A lone tryptophan sat in a loop of the binding site, just ahead of a helical stretch rich in leucines and charged residues. The target was a GIY-YIG domain-containing protein from the Terrabacteria group, possibly a single domain of it, and the binder was a nanobody. All structures and binding effects here were computed, and only experiments could confirm them.

Target: MNTVLHYVYIVRCVDDTLYTGYATDVARRVATHNAGKGARYTRARLPVELLASWEFATKNEALRIEYALKRWSRRQKLLLIETPTLITLLTAPQANEVE

Starting nanobody: EVQLVESGGGLVQPGGSLRLSCAASGRTDTVLQMAWFRQAPGQEREFVAGILIVFGIQLYADSVRGRFTNSRDNSKNTLYLQMNSLRAEDTAVYYCAALKRLVVDLSEILGGVDYWGQGTLVTVSS

The predicted pose of the binder on its target:
């Protein structure tokens, strides 16, 4: 039985931009954003809407994925949201991806 | 719509190399994935290699991994297949394929193909 899980999530801001973040409780984190107590980026662009989240067993993996996704374009993020299994291409250390 | 034109096929000895090209034209902005398939006489088309265009992620069938290299010229909408260490069993008509959706499961890519090229024959023979 898992005790703590780690999530990477994407929200849509009021200006239709996307914000990527990390949380152990996505619903609470989104509520924090919408209360004006989240990141500086989202505070200027409320309300935010959760579009997707992904679960990871370790914090280190979740943080690596968050960092990678923050560098992705809007188009790449929208494709990931439409095809959530694409996240596994980022988590796998397998030889037939990346480079 | 989308037109795909393959080139580079030919006759080569075992152990040799060939480079295939696939030029895409038309509504290429709708294409999210491109792939190479091949079909030997009496066989069904089989996946060889592919690319998730926006991500630059390469996919390979196990039978060609380490021998074939897929690459794409982003500015030309052209997909390449560098085939090294060719074997008799690589003899086939090679097809370029384009997909308007991303399919990561290799067994499902064939069913997701929206556009095919005409094919280019590769013959590996002594």
């Amino acid at each position: 039985m898992n005790t703590v899980l780690h999530y990477v999530y994407i929200v849509r801001c009021v200006d239709d931009t996307l914000y990527t973040g990390y949380a152990t409780d996505v619903a609470r984190r989104v509520a924090t954003h919408n209360a004006g107590k989240g990141a500086r980026y989202t505070r200027a662009r409320l309300p935010v809407e959760l579009l997707a989240s992904w679960e990871f067993a370790t914090k280190n993996e979740a943080l690596r994925i968050e960092y990678a996704l923050k560098r992705w374009s809007r188009r790449q993020k929208l494709l990931l949201i439409e095809t959530p299994t694409l996240i596994t291409l980022l988590t796998a250390p397998q030889a037939n991806e990346v480079e | 719509e989308v037109q795909l034109v393959e080139s580079g096929g030919g006759l080569v000895q075992p152990g040799g190399s060939l480079r295939l090209s696939c030029a895409a034209s038309g509504r290429t902005d709708t294409v999210l994935q491109m792939a190479w398939f091949r079909q030997a006489p009496g066989q069904e088309r089989e996946f060889v290699a592919g690319i998730l265009i926006v991500f630059g992620i390469q996919l390979y069938a196990d039978s060609v991994r380490g021998r074939f290299t897929n690459s794409r010229d982003n500015s030309k909408n052209t997909l390449y297949l560098q085939m090294n260490s060719l074997r008799a069993e690589d003899t086939a008509v090679y097809y370029c394929a384009a997909l308007k959706r991303l399919v990561v499961d290799l067994s499902e890519i064939l069913g997701g193909v929206d556009y095919w090229g005409q094919g280019t024959l590769v013959t590996v023979s002594s």

Numbering ran sequentially along each chain, with no antibody scheme. At the outset, the nanobody's CDR2 lay against target W72, R75, Q76, L79, L86 and L89, with CDR3 sharing the leucines and framework R65 reaching target N96. Every replacement was made in the nanobody, on the best sequence so far, here called the working design.

## Mutant 1: Q58P

Q58 in CDR2, which only grazed target N96 and E97, became proline. Predicted affinity was essentially unchanged, so the starting sequence stayed. Proline made no lasting contact, suggesting that the glutamine had contributed little.

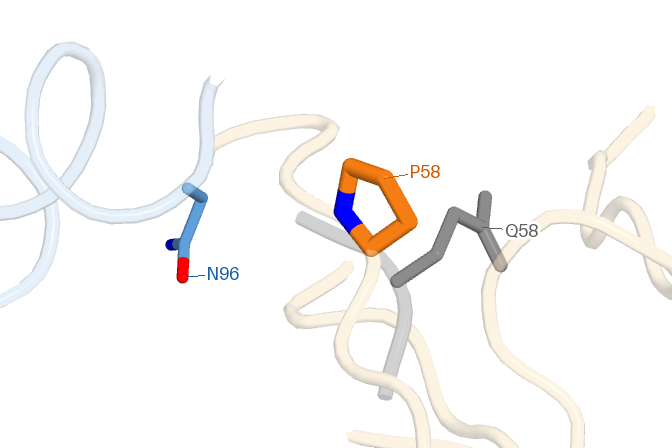
Q58P near target N96, with the old side chain gray, the new one orange and target residues blue. These views use one predicted model apiece and draw its polar contacts as dashes; the description keeps to bonds found in a majority of the models.

## Mutant 2: F55Y

F55Y added a hydroxyl to the CDR2 ring that nestled among target W72, Q76, L79 and L86. The mutant underperformed in silico and was dropped. It could not be placed confidently on the target; perhaps this largely hydrophobic pocket had no room or partner for a hydroxyl.

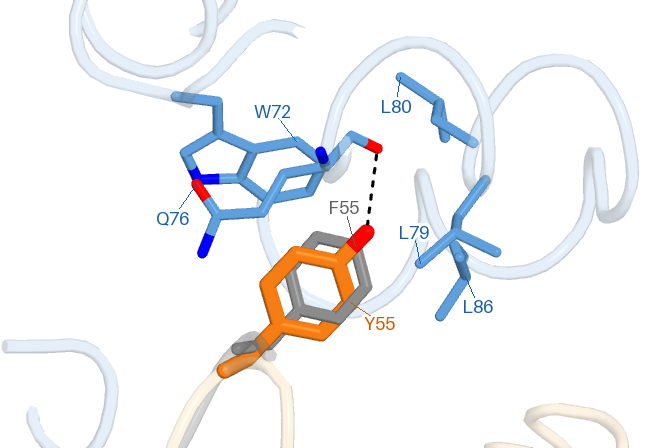
F55Y with target W72, Q76, L79, L80 and L86.

## Mutant 3: L52I and V103I

Isoleucine replaced both L52 in CDR2, which brushed target L86 and L89, and V103 in CDR3, which had no stable contact. The pair was level with the working design by the score and was not kept. Both isoleucines behaved like their predecessors, as might be expected of conservative replacements, although nanobody V54 slipped off target R75.

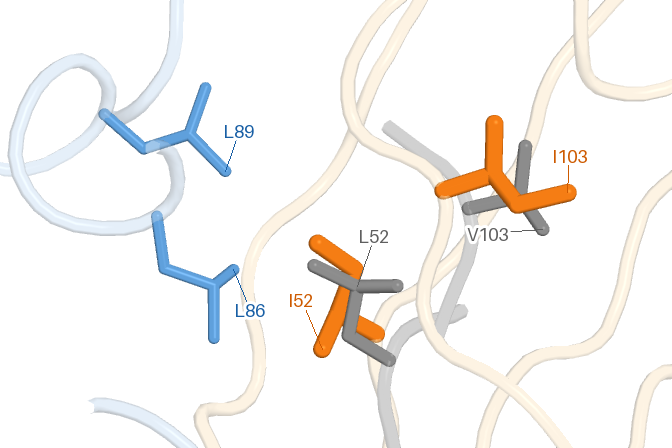
L52I and V103I with target L86 and L89.

## Mutant 4: D29N, L32Q and L52A

These replacements altered light contacts: D29 and L32 in CDR1 both grazed target R75, L32 also L79, and L52 the target's L86 and L89. Predicted affinity was lower, and the set was discarded. No reliable binding mode emerged, and blame could not be divided among the three.

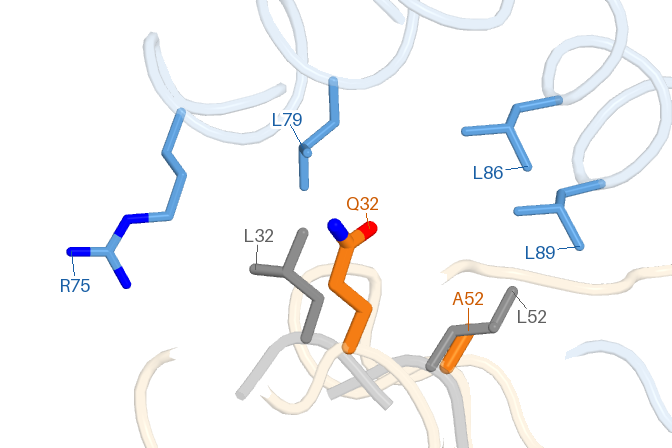
L52A and L32Q with target R75, L79, L86 and L89.

## Mutant 5: D29Q and F55N

D29, at the fringe of target R75, became glutamine, while F55, in the pocket beside target W72, became asparagine. This mutant was inferior by the score and was set aside. Its placement was uncertain. A small amide would probably fill that greasy pocket poorly, though D29Q may have contributed.

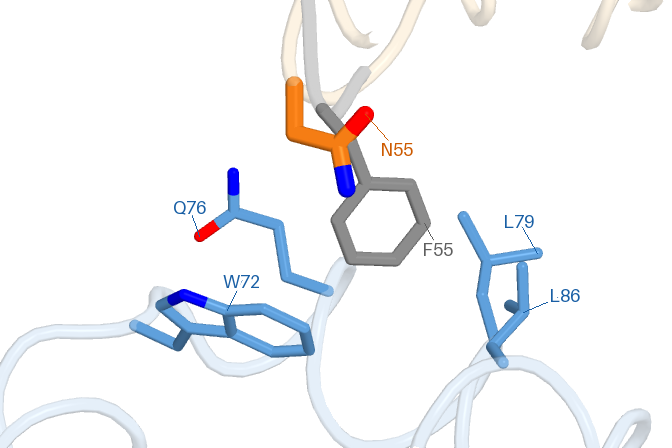
F55N, laid onto the earlier design's pose, with target W72, Q76, L79 and L86.

## Mutant 6: F55I and V104G

F55I put a branched side chain in place of the pocket's ring, and V104G removed a CDR3 side chain resting on target L86 and L89. The combination underperformed in silico and was abandoned. Again the model found no convincing arrangement, plausibly because both replacements took away hydrophobic surface.

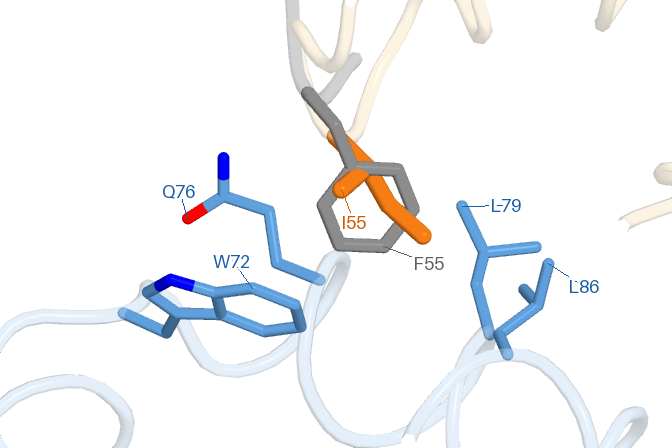
F55I with target W72, Q76, L79 and L86.

## Mutant 7: I57Y and Q58R

Two CDR2 neighbors changed: I57, which leaned on target L89, and Q58, at the edge of target N96 and E97. Predicted affinity was higher, and this became the working design. Y57 kept L89 and reached target A95 and N96, while R58 lay against target E99 and made a backbone-to-backbone hydrogen bond with E97. Nanobody F55 gained L89, and V104 lost L86. A broader ring and a positive charge plausibly suited the target's acidic tail, but their effects were not separated.

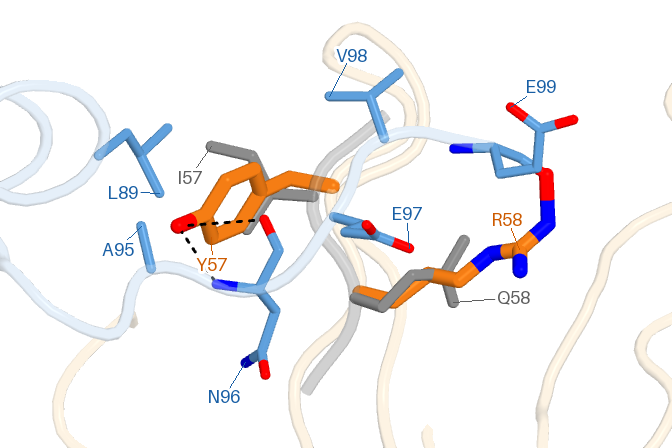
I57Y and Q58R with target L89 and residues A95 through E99.

## Mutant 8: V54D

Aspartate replaced V54 in CDR2, which had rested on target R75 and L79. The mutant outperformed the working design in silico and succeeded it. D54 preserved both contacts, added a salt bridge with R75 and hydrogen-bonded through the backbone to target Q76. With only one replacement involved, charge pairing was the likely explanation.

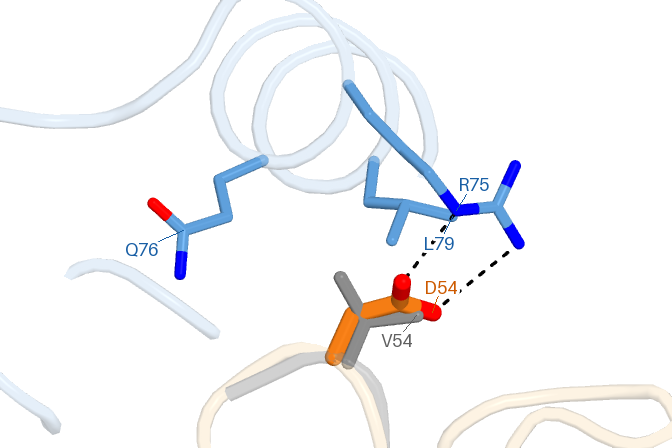
V54D with target R75, Q76 and L79.

## Mutant 9: Y57L

Y57, then lying against target L89 and N96, was exchanged for leucine. The result was inferior by the score, so tyrosine stayed. Leucine touched the same residues and nanobody V104 regained target L86, leaving the loss unexplained by contacts. The flat ring may simply have fitted better.

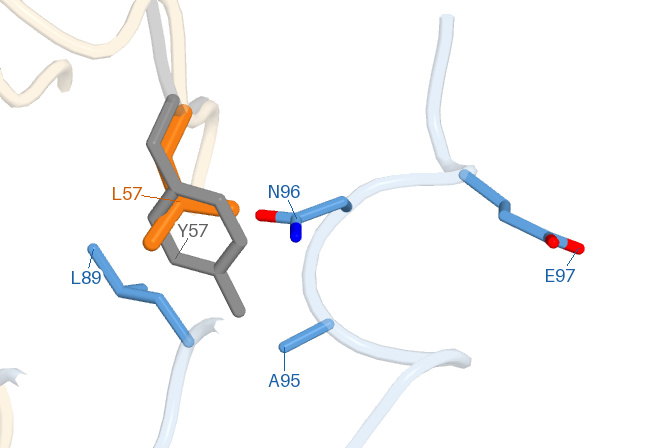
Y57L with target L89, A95, N96 and E97.

## Mutant 10: I51Y and L106V

I51 in CDR2 had scarcely reached target E99, and L106 in CDR3 had no consistent partner. With tyrosine and valine in their places, predicted affinity was higher, and both were carried forward. Neither held a stable target contact in this model, so the source of the gain was unclear.

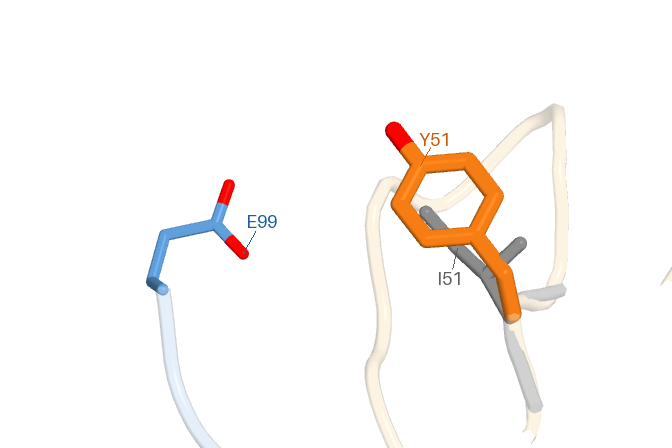
I51Y with target E99.

## Mutant 11: L52F and L102V

L52, now settled on target L89, was enlarged, and L102 in CDR3, spanning target L79 and L86, was shortened. The mutant underperformed in silico, and both leucines stayed. F52 retained L89, but V102 reached only L86. The lost reach or the ring's bulk could have been responsible.

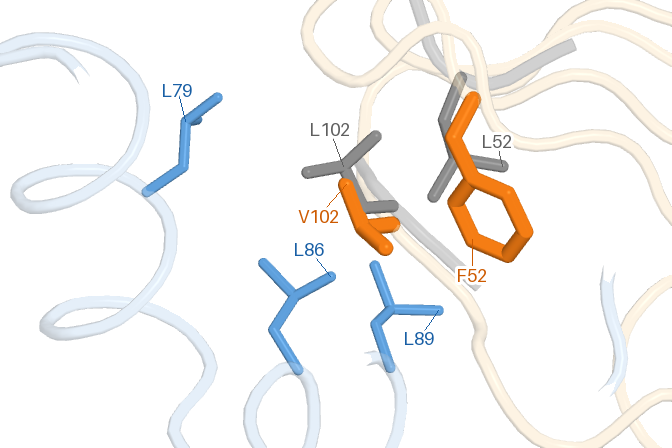
L102V and L52F with target L79, L86 and L89.

## Mutant 12: D54V and R58S

D54, the salt-bridge partner of target R75, reverted to valine, and R58, by then only skimming target N96, E97 and E99, became serine. Predicted affinity came out lower, and neither was adopted. V54 kept the packing and backbone hydrogen bond without the salt bridge, and S58 had no lasting contact. Given mutant 8, the missing ion pair probably accounted for some of the loss.

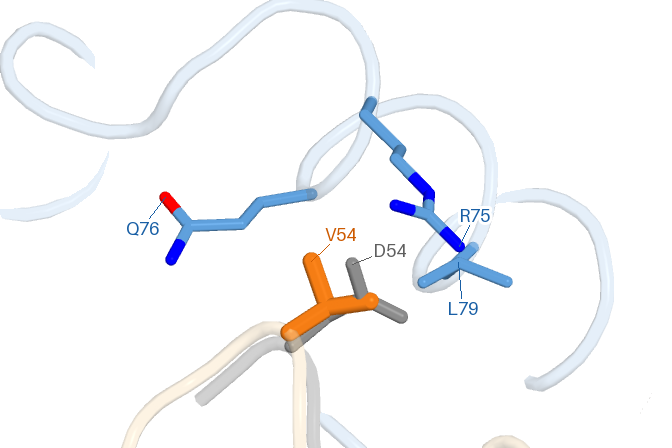
D54V with target R75, Q76 and L79.

## Mutant 13: D29S and R58Y

Serine replaced D29, which no longer contacted the target consistently, and tyrosine replaced R58 beside the target's tail. This pair was far inferior by the score and was rejected. S29 made no stable contact, and Y58 only brushed target N96. Such slight contact changes did not explain so large a drop, though losing a positive charge near the glutamates may have mattered.

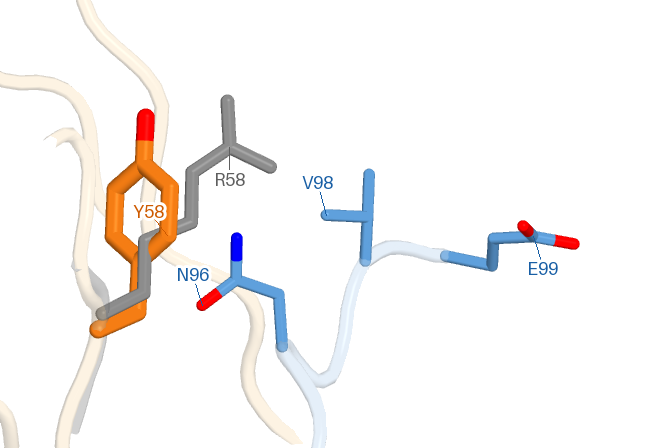
R58Y with target N96, V98 and E99.

## Mutant 14: D54V and R58Q

Both positions returned to their starting residues, removing the aspartate paired with target R75 and the arginine near target E97 and E99. The working design remained, since this mutant underperformed in silico. Q58 settled against target V98, apparently too little to offset the salt bridge that V54 could not make.

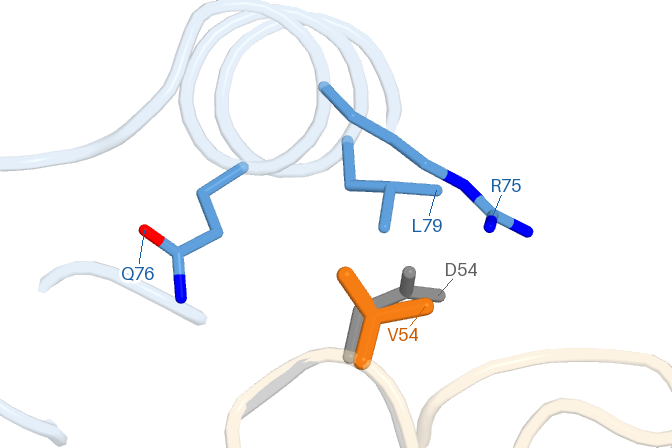
D54V with target R75, Q76 and L79.

## Mutant 15: L32Q, L59S and L102I

One leucine changed in each CDR: L32 had lain against target L79, L59 against N96, and L102 against L79 and L86. The triple mutant was superior by the score and became the working design. Q32 kept L79 and hydrogen-bonded to target E82, which also formed a salt bridge with nanobody R101. S59 let go of N96, and I102 held only L86. The new polar contacts at E82 plausibly outweighed the lost packing, though no single replacement could be credited.

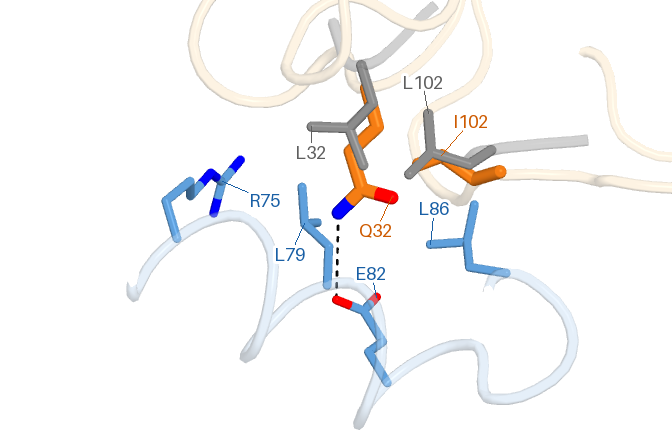
L102I and L32Q with target R75, L79, E82 and L86.

## Mutant 16: L52A

L52, resting on target L89, was trimmed to alanine, this time alone. Predicted affinity was lower, so leucine was retained. A52 lost the contact, and nanobody V104 came away from target T85. The position seemed to need enough hydrophobic bulk to reach L89.

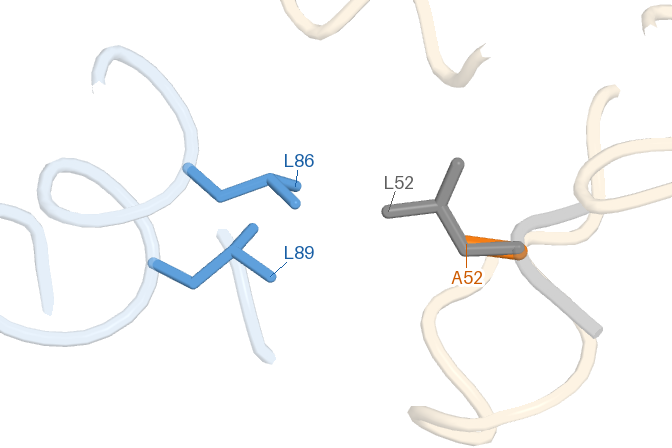
L52A with target L86 and L89.

## Mutant 17: Y51I and Y57I

Both tyrosines reverted to isoleucine. In the working design, Y51 now touched and hydrogen-bonded to target E99, while Y57 covered target L89, N96 and V98. The reversion underperformed in silico and was not kept. I51 had no stable partner and I57 retained only L89, suggesting that the rings together helped hold the tail.

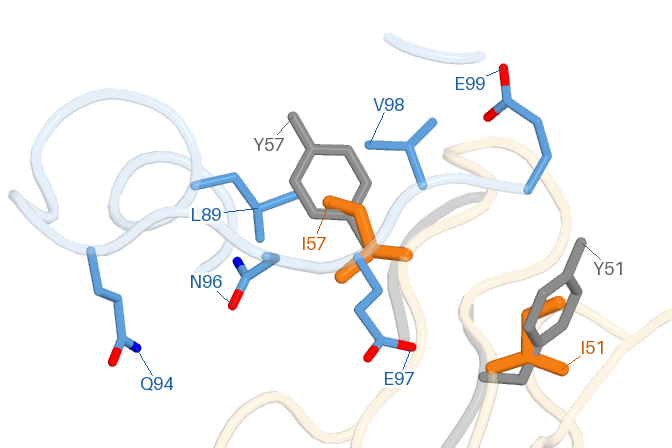
Y57I and Y51I with target L89, Q94 and residues N96 through E99.

## The overall best design

Mutant 15 finished best, carrying L32Q, I51Y, V54D, I57Y, Q58R, L59S, L102I and L106V. Its predicted affinity was far higher than that of the starting nanobody, although the modelled interface was only moderately confident.

Final nanobody: EVQLVESGGGLVQPGGSLRLSCAASGRTDTVQQMAWFRQAPGQEREFVAGYLIDFGYRSYADSVRGRFTNSRDNSKNTLYLQMNSLRAEDTAVYYCAALKRIVVDVSEILGGVDYWGQGTLVTVSS

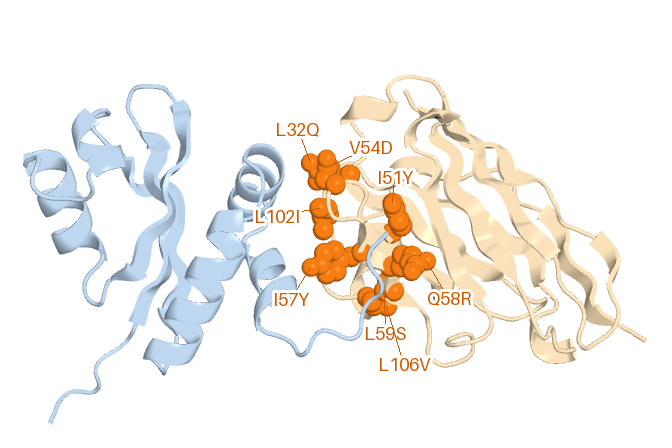
The final complex, with the target pale blue, the nanobody pale orange and side chains differing from the start as orange spheres.

## What the target wanted

The predictions favored a hydrophobic center with complementary polar edges. Nanobody F55 filled the pocket formed by target W72, Q76, L79, L86 and L89, supported by aliphatic side chains at 52, 102 and 104. Aspartate at 54 was preferred opposite target R75, and tyrosine at 57 between target L89 and the tail.

Other contacts had less direct support. Nanobody Q32 and R101 offered a hydrogen-bond donor and a positive charge to target E82. Along the tail, nanobody Y51 and the G56 backbone hydrogen-bonded to target E99, while R58 met target E97 with both a backbone hydrogen bond and a salt bridge.

The predictions argued against altering F55, even by a hydroxyl, shrinking 52 to alanine, returning 54 to valine, or trading the ring at 57 for an aliphatic side chain. Giving up R58 also looked unwise, although its loss was only ever tested alongside another replacement.